The target is a YciI family protein from Pseudomonadota, or possibly one domain of it. Its site is a mostly helical surface of nonpolar and charged side chains, bordered by loops.

Target sequence: MFVVNLSYKKPISEIEKQIEAHRAFLDIYYKGGYFLASGAKNPRNGSIILVNSKIKRDTLEKILLEDPFSIEGIADYEIIEFVPSKYAAILADSI

Starting binder, a 67-residue minibinder: GSESEEEISAEEFRARMRPIAKEGPSEKSVRKLMELLSENPIDDPEVVLEGMRILRRMARYLAAKSQ

Binder helix 2 rests on target I28, and the following loop hydrogen-bonds to target Y34 through the backbone. Helix 3 runs from target Y34 and I55 to E66 and I71. All structures and binding effects here come from computation, not experiment. Each design edits the best design so far, initially the starting binder.

The first design, P41K+P45Q, replaces a loop proline against target K31 and a helix 3 proline against target Y34 and I55. It is predicted to weaken binding greatly and has no reliable pose. Losing the rigid rings may loosen the turn into helix 3.

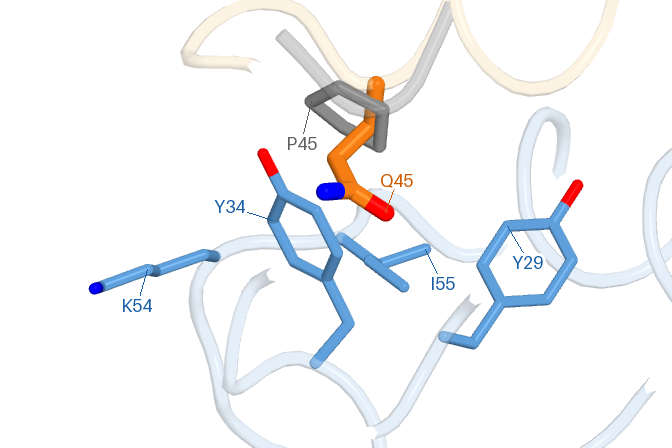
P45Q, overlaid on the earlier pose near target Y29, Y34, K54 and I55, with the old side chain gray, the new orange and target residues blue. Dashes in these pictures mark polar contacts in a single prediction; only those that persist from model to model count as bonds in the text.

In E5P+S38L+N40H+V48S, E5 forms a salt bridge with target K31, S38 and N40 graze the site, and V48 packs against target Y29. The design comes out behind in the prediction, with its placement uncertain. Removing the charge pair or putting polar serine beside the aromatic ring could be responsible.

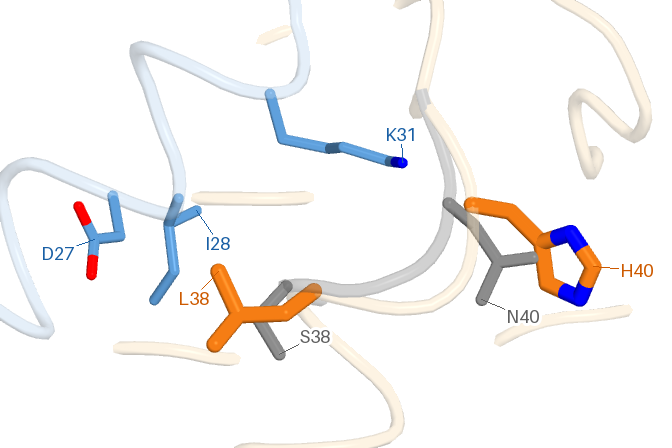
S38L and N40H near target D27, I28 and K31.

E5Y+M34W+E39S+P41K changes three residues around target K31, plus M34 on target I28. Predicted binding is about unchanged. Y5 lies against target K31, W34 reaches A24 as well as I28, and K41 meets G32. Binder S38 gains a backbone hydrogen bond to K31 while L37 leaves I28, so gains and losses may cancel.

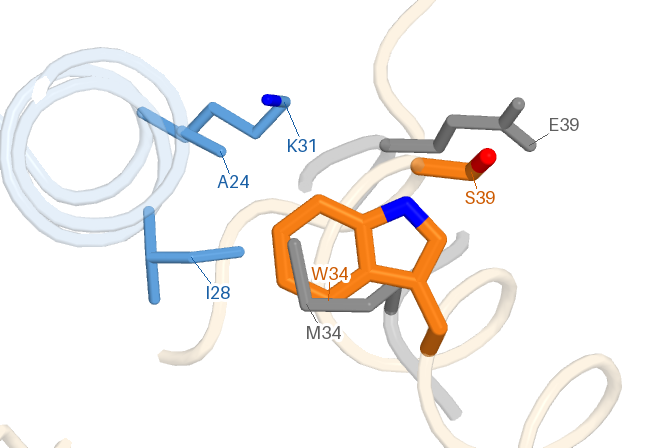
M34W and E39S near target A24, I28 and K31.

E46L+R56E alters two helix 3 residues: E46 hydrogen-bonds to target T59, and R56 pairs with target E66 and touches I71. The design is far inferior by the score, and no dependable pose emerges. Leucine's side chain cannot hydrogen-bond, and the new glutamate may repel E66.

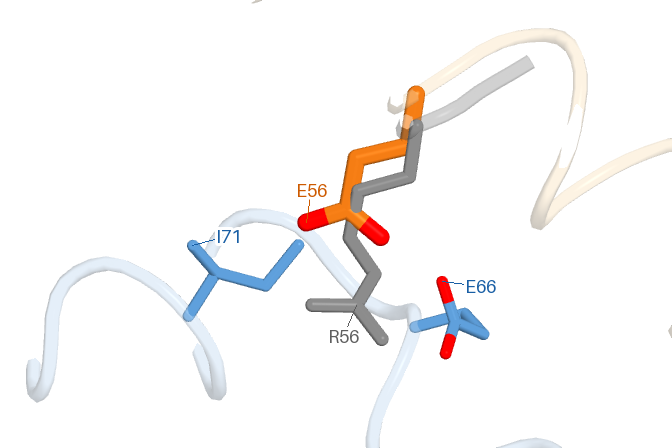
R56E near target E66 and I71.

L37V+P41Q+E46L+L49V replaces residues that contact target I28, K31, T59 and the K62/I63 pair, respectively. It is predicted to bind much more weakly, with no settled placement. Besides the lost hydrogen bond, the shorter valines may leave gaps.

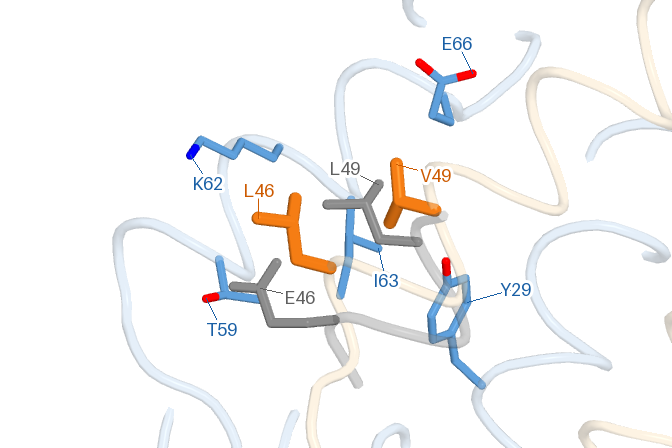
L49V and E46L near target Y29, T59, K62, I63 and E66.

M34W+S38Y+N40S+E46Y edits three residues by target I28 and K31, along with the glutamate bonded to target T59. It falls behind in the prediction and cannot be placed confidently. M34W was tolerated in another combination, so crowding by the added tyrosines is one possibility.

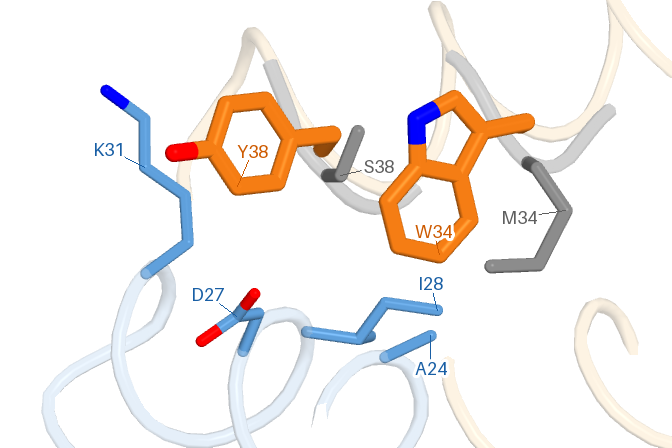
S38Y and M34W near target A24, D27, I28 and K31.

M52S+R56N shortens the methionine covering target F25, I28 and Y29 and the arginine paired with target E66. The prediction hardly moves. S52 only brushes Y29 and E66, but N56 hydrogen-bonds to E66, including its backbone, perhaps offsetting the lost packing.

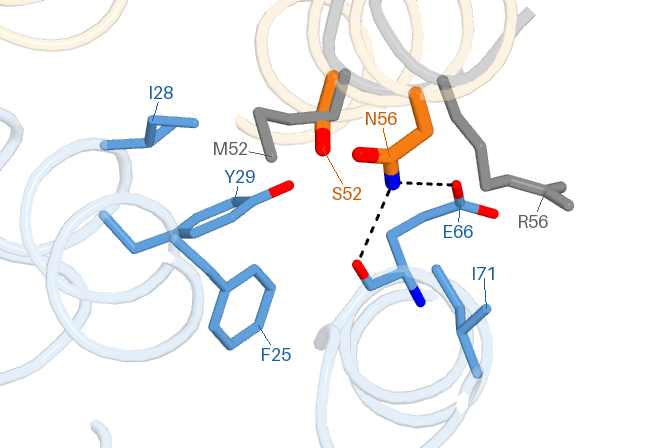
M52S and R56N near target F25, I28, Y29, E66 and I71.

G1S+P45Q+E46L+R53K changes the free amino terminus and the helix 3 residues on target Y34/I55, T59 and E66. A large weakening of binding is predicted, without a trustworthy pose. P45Q and E46L both recur from poor designs, suggesting that the start of helix 3 is sensitive.

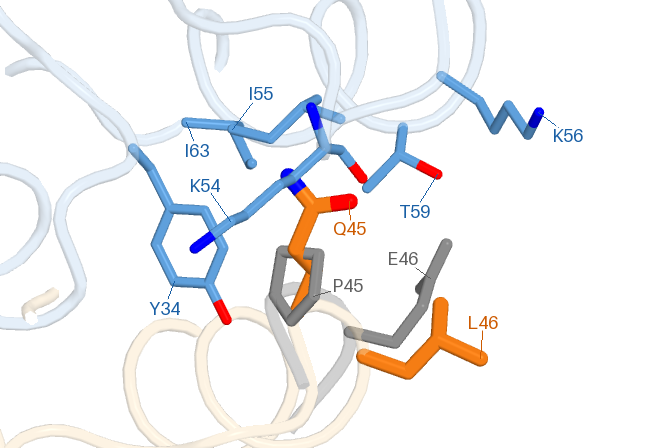
P45Q and E46L, overlaid on the earlier pose near target Y34, K54, I55, K56, T59 and I63.

L37K+P41S+L49V+R53Q replaces residues resting on target I28, K31, K62/I63 and E66, respectively. It comes out far behind in the prediction, and its pose is unresolved. Lysine probably suits the nonpolar I28 poorly, although any of the edits could contribute.

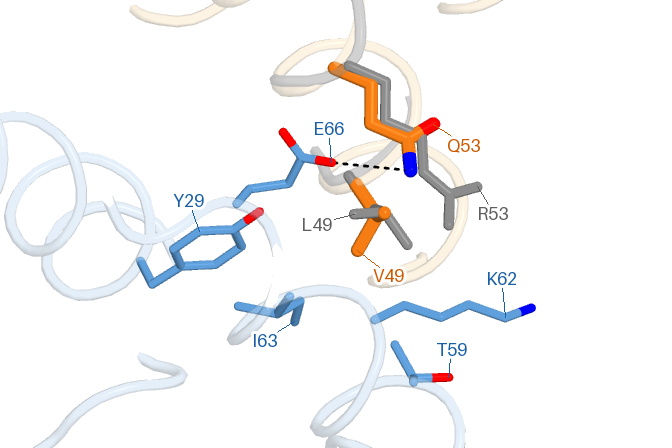
L49V and R53Q near target Y29, T59, K62, I63 and E66.

L49M+R56E swaps the leucine on target K62 and I63 and reverses the charge facing target E66. This design is much inferior by the score and lacks a reliable pose. Methionine remains nonpolar, so repulsion from E66 seems the likelier cause.

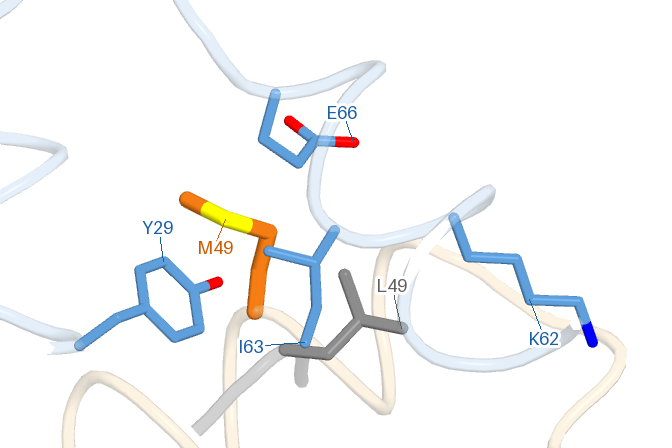
L49M near target Y29, K62, I63 and E66.

In K28R+S38R+N40H+L62Y, binder K28 and L62 have no steady contacts, S38 skims target I28 and K31, and N40 skims K31. The design is level with the best design so far by the score. R38 and H40 still touch only lightly, R38 now also reaching target D27, while binder M52 leaves target F25. Such glancing contacts probably add little.

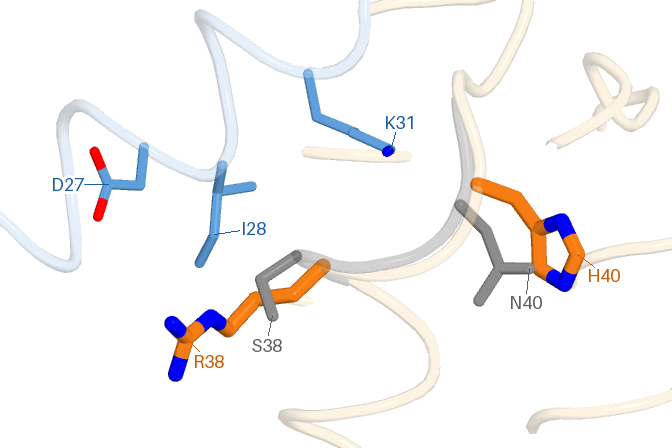
S38R and N40H near target D27, I28 and K31.

E39R+N40A changes two residues at the fringe of target K31. It is predicted to weaken binding sharply, leaving the pose uncertain. The slight original contacts do not explain this, though arginine beside lysine may be repulsive.

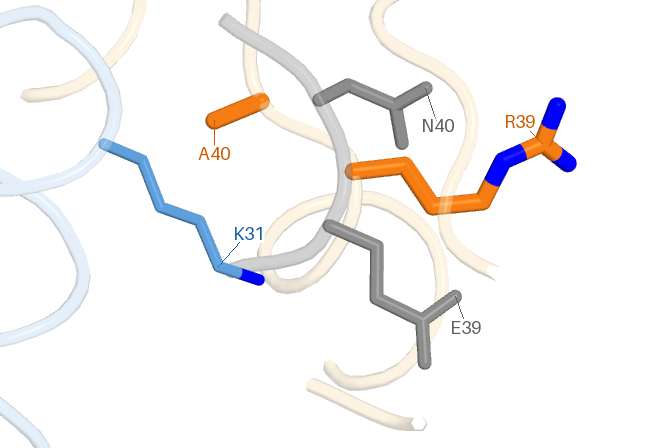
E39R and N40A near target K31.

E5M+E39M replaces the glutamate paired with target K31 and another that grazes it. Binding is predicted to be weaker, with no firm placement. Lost charge attraction is at most a partial explanation, since both acids were removed in an earlier design that held level.

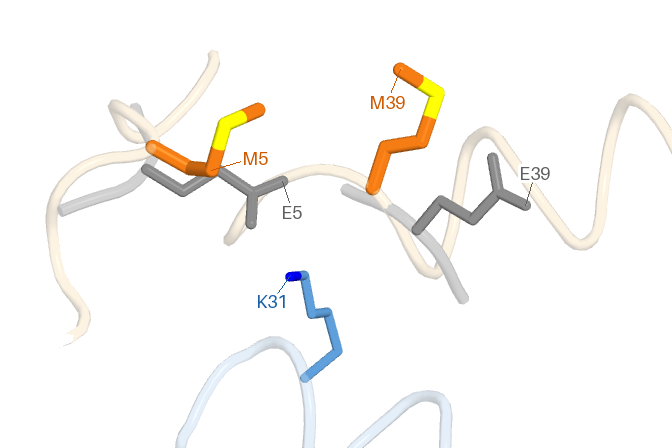
E39M and E5M near target K31.

E5I+R56H removes the side chains that form salt bridges with target K31 and E66. It comes out about even in the prediction, but the pose shifts. I5 has no steady contact, and H56 packs against target F25, I28 and E66. Binder P45, E46 and V48 gain target K54, K56 and Y34, respectively, while binder L37, P41 and I42 lose their contacts. The new packing may compensate.

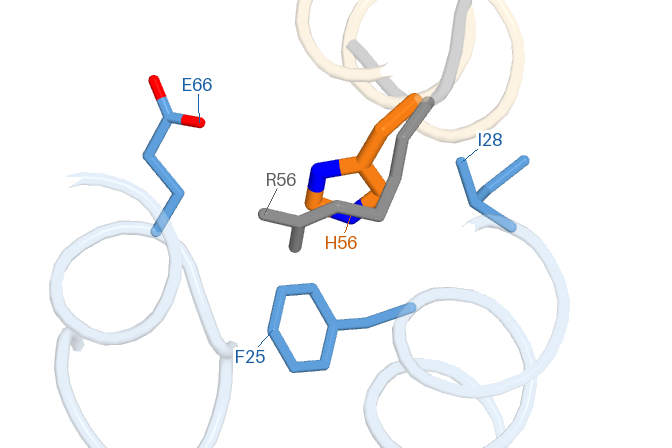
R56H near target F25, I28 and E66, with the old binder overlaid on the new pose.

S38L+N40H edits the serine that grazes target I28 and K31 and the asparagine that grazes K31. It is predicted to strengthen binding and becomes the best design so far. L38 packs against target D27 and I28, H40 remains peripheral, and binder M52 loses target F25. Leucine's nonpolar bulk is the likely benefit, since H40 brought no gain alongside R38. The earlier setback with this pair therefore points to E5P, V48S or both.

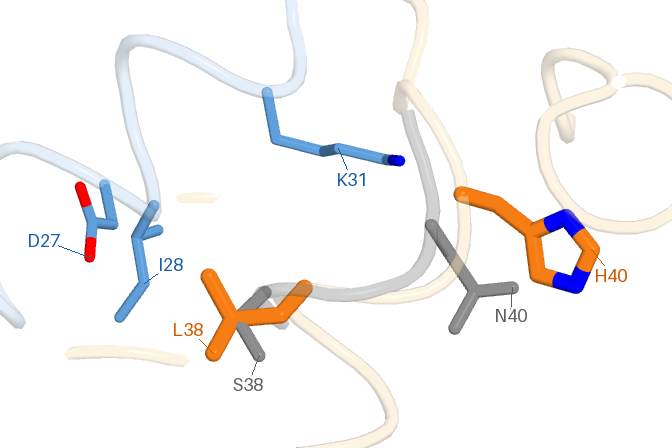
S38L and N40H near target D27, I28 and K31.

On that background, D43E+M52V changes a loop aspartate barely reaching target Y34 and the methionine on target I28 and Y29. The design is superior by the score, and both edits are kept. E43 makes a backbone hydrogen bond to Y34, while V52 retains both contacts and adds target E66. A better-seated loop, a compact nonpolar fit or both may account for this.

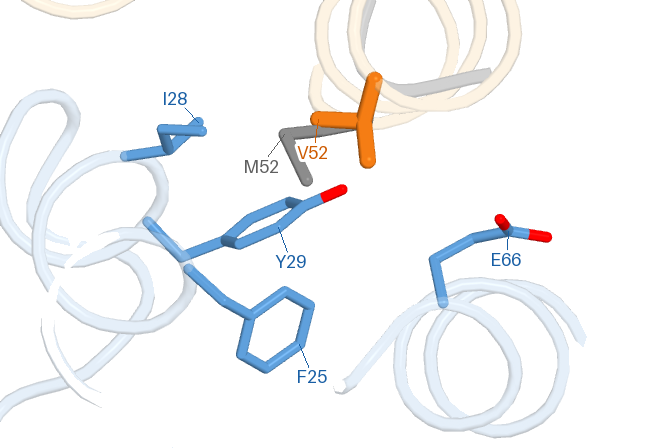
M52V near target F25, I28, Y29 and E66.

D44T+K65A replaces a loop aspartate that now only brushes target Y34 and a helix 3 lysine without steady contacts. Predicted binding stays about the same, and neither edit is retained. T44 forms a backbone hydrogen bond to Y34, apparently too little to matter here.

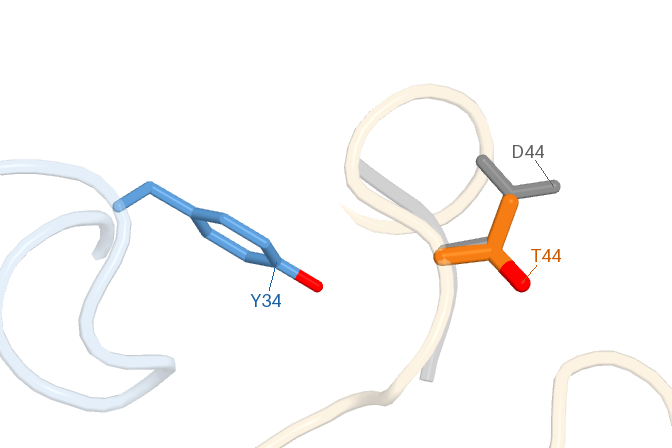
D44T near target Y34.

E39N+R53A alters the glutamate grazing target K31 and an arginine that now both packs and forms a salt bridge with target E66. It is predicted to bind more weakly and is set aside. N39 still grazes K31, whereas A53 scarcely reaches E66, making the lost arginine contact the likelier cause.

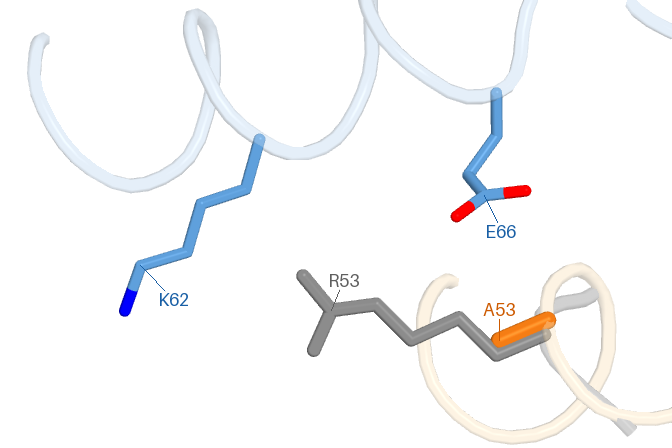
R53A near target K62 and E66.

E3L+E6D+D44T+A59E combines three positions lacking steady contacts with the aspartate beside target Y34. It comes out ahead in the prediction and is kept. T44 again makes its backbone hydrogen bond, while L3, D6 and E59 stay off the interface. Binder E5 loses its salt bridge to target K31, and binder R56 trades its bridge to target E66 for a hydrogen bond to that residue's backbone. Since D44T brought no gain earlier, the contacts do not clearly explain the improvement.

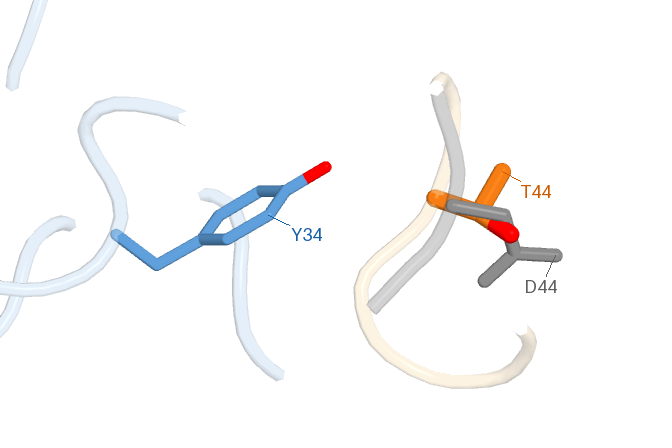
D44T near target Y34.

The best design overall thus carries E3L+E6D+S38L+N40H+D43E+D44T+M52V+A59E. It is predicted to bind much more tightly than the starting binder, with a confidently modelled interface.

Final sequence: GSLSEDEISAEEFRARMRPIAKEGPSEKSVRKLMELLLEHPIETPEVVLEGVRILRRMERYLAAKSQ

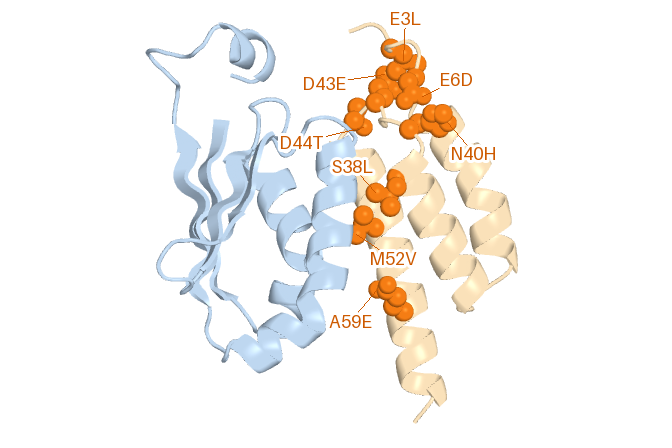
The final complex, with the target pale blue, the binder pale orange and side chains changed from the start as orange spheres.

For this target, the predictions favor nonpolar side chains at binder positions 34, 37 and 38 around target I28, valines at 48 and 52 against target Y29, and leucine at 49 on target K62 and I63. They favor a loop at 42–44 that makes backbone hydrogen bonds to target Y34, followed by P45 on target Y34 and I55 and by E46 bonded to target T59. Target E66 is best met by arginine at binder 53 and a hydrogen-bond donor at 56. The salt bridge from binder E5 appears dispensable.

The predictions argue against an acid at binder 56, arginine at 39, shortening L37, L49 or R53, and replacing P45 or E46. Because every design combines edits, these preferences remain inferences about the individual positions.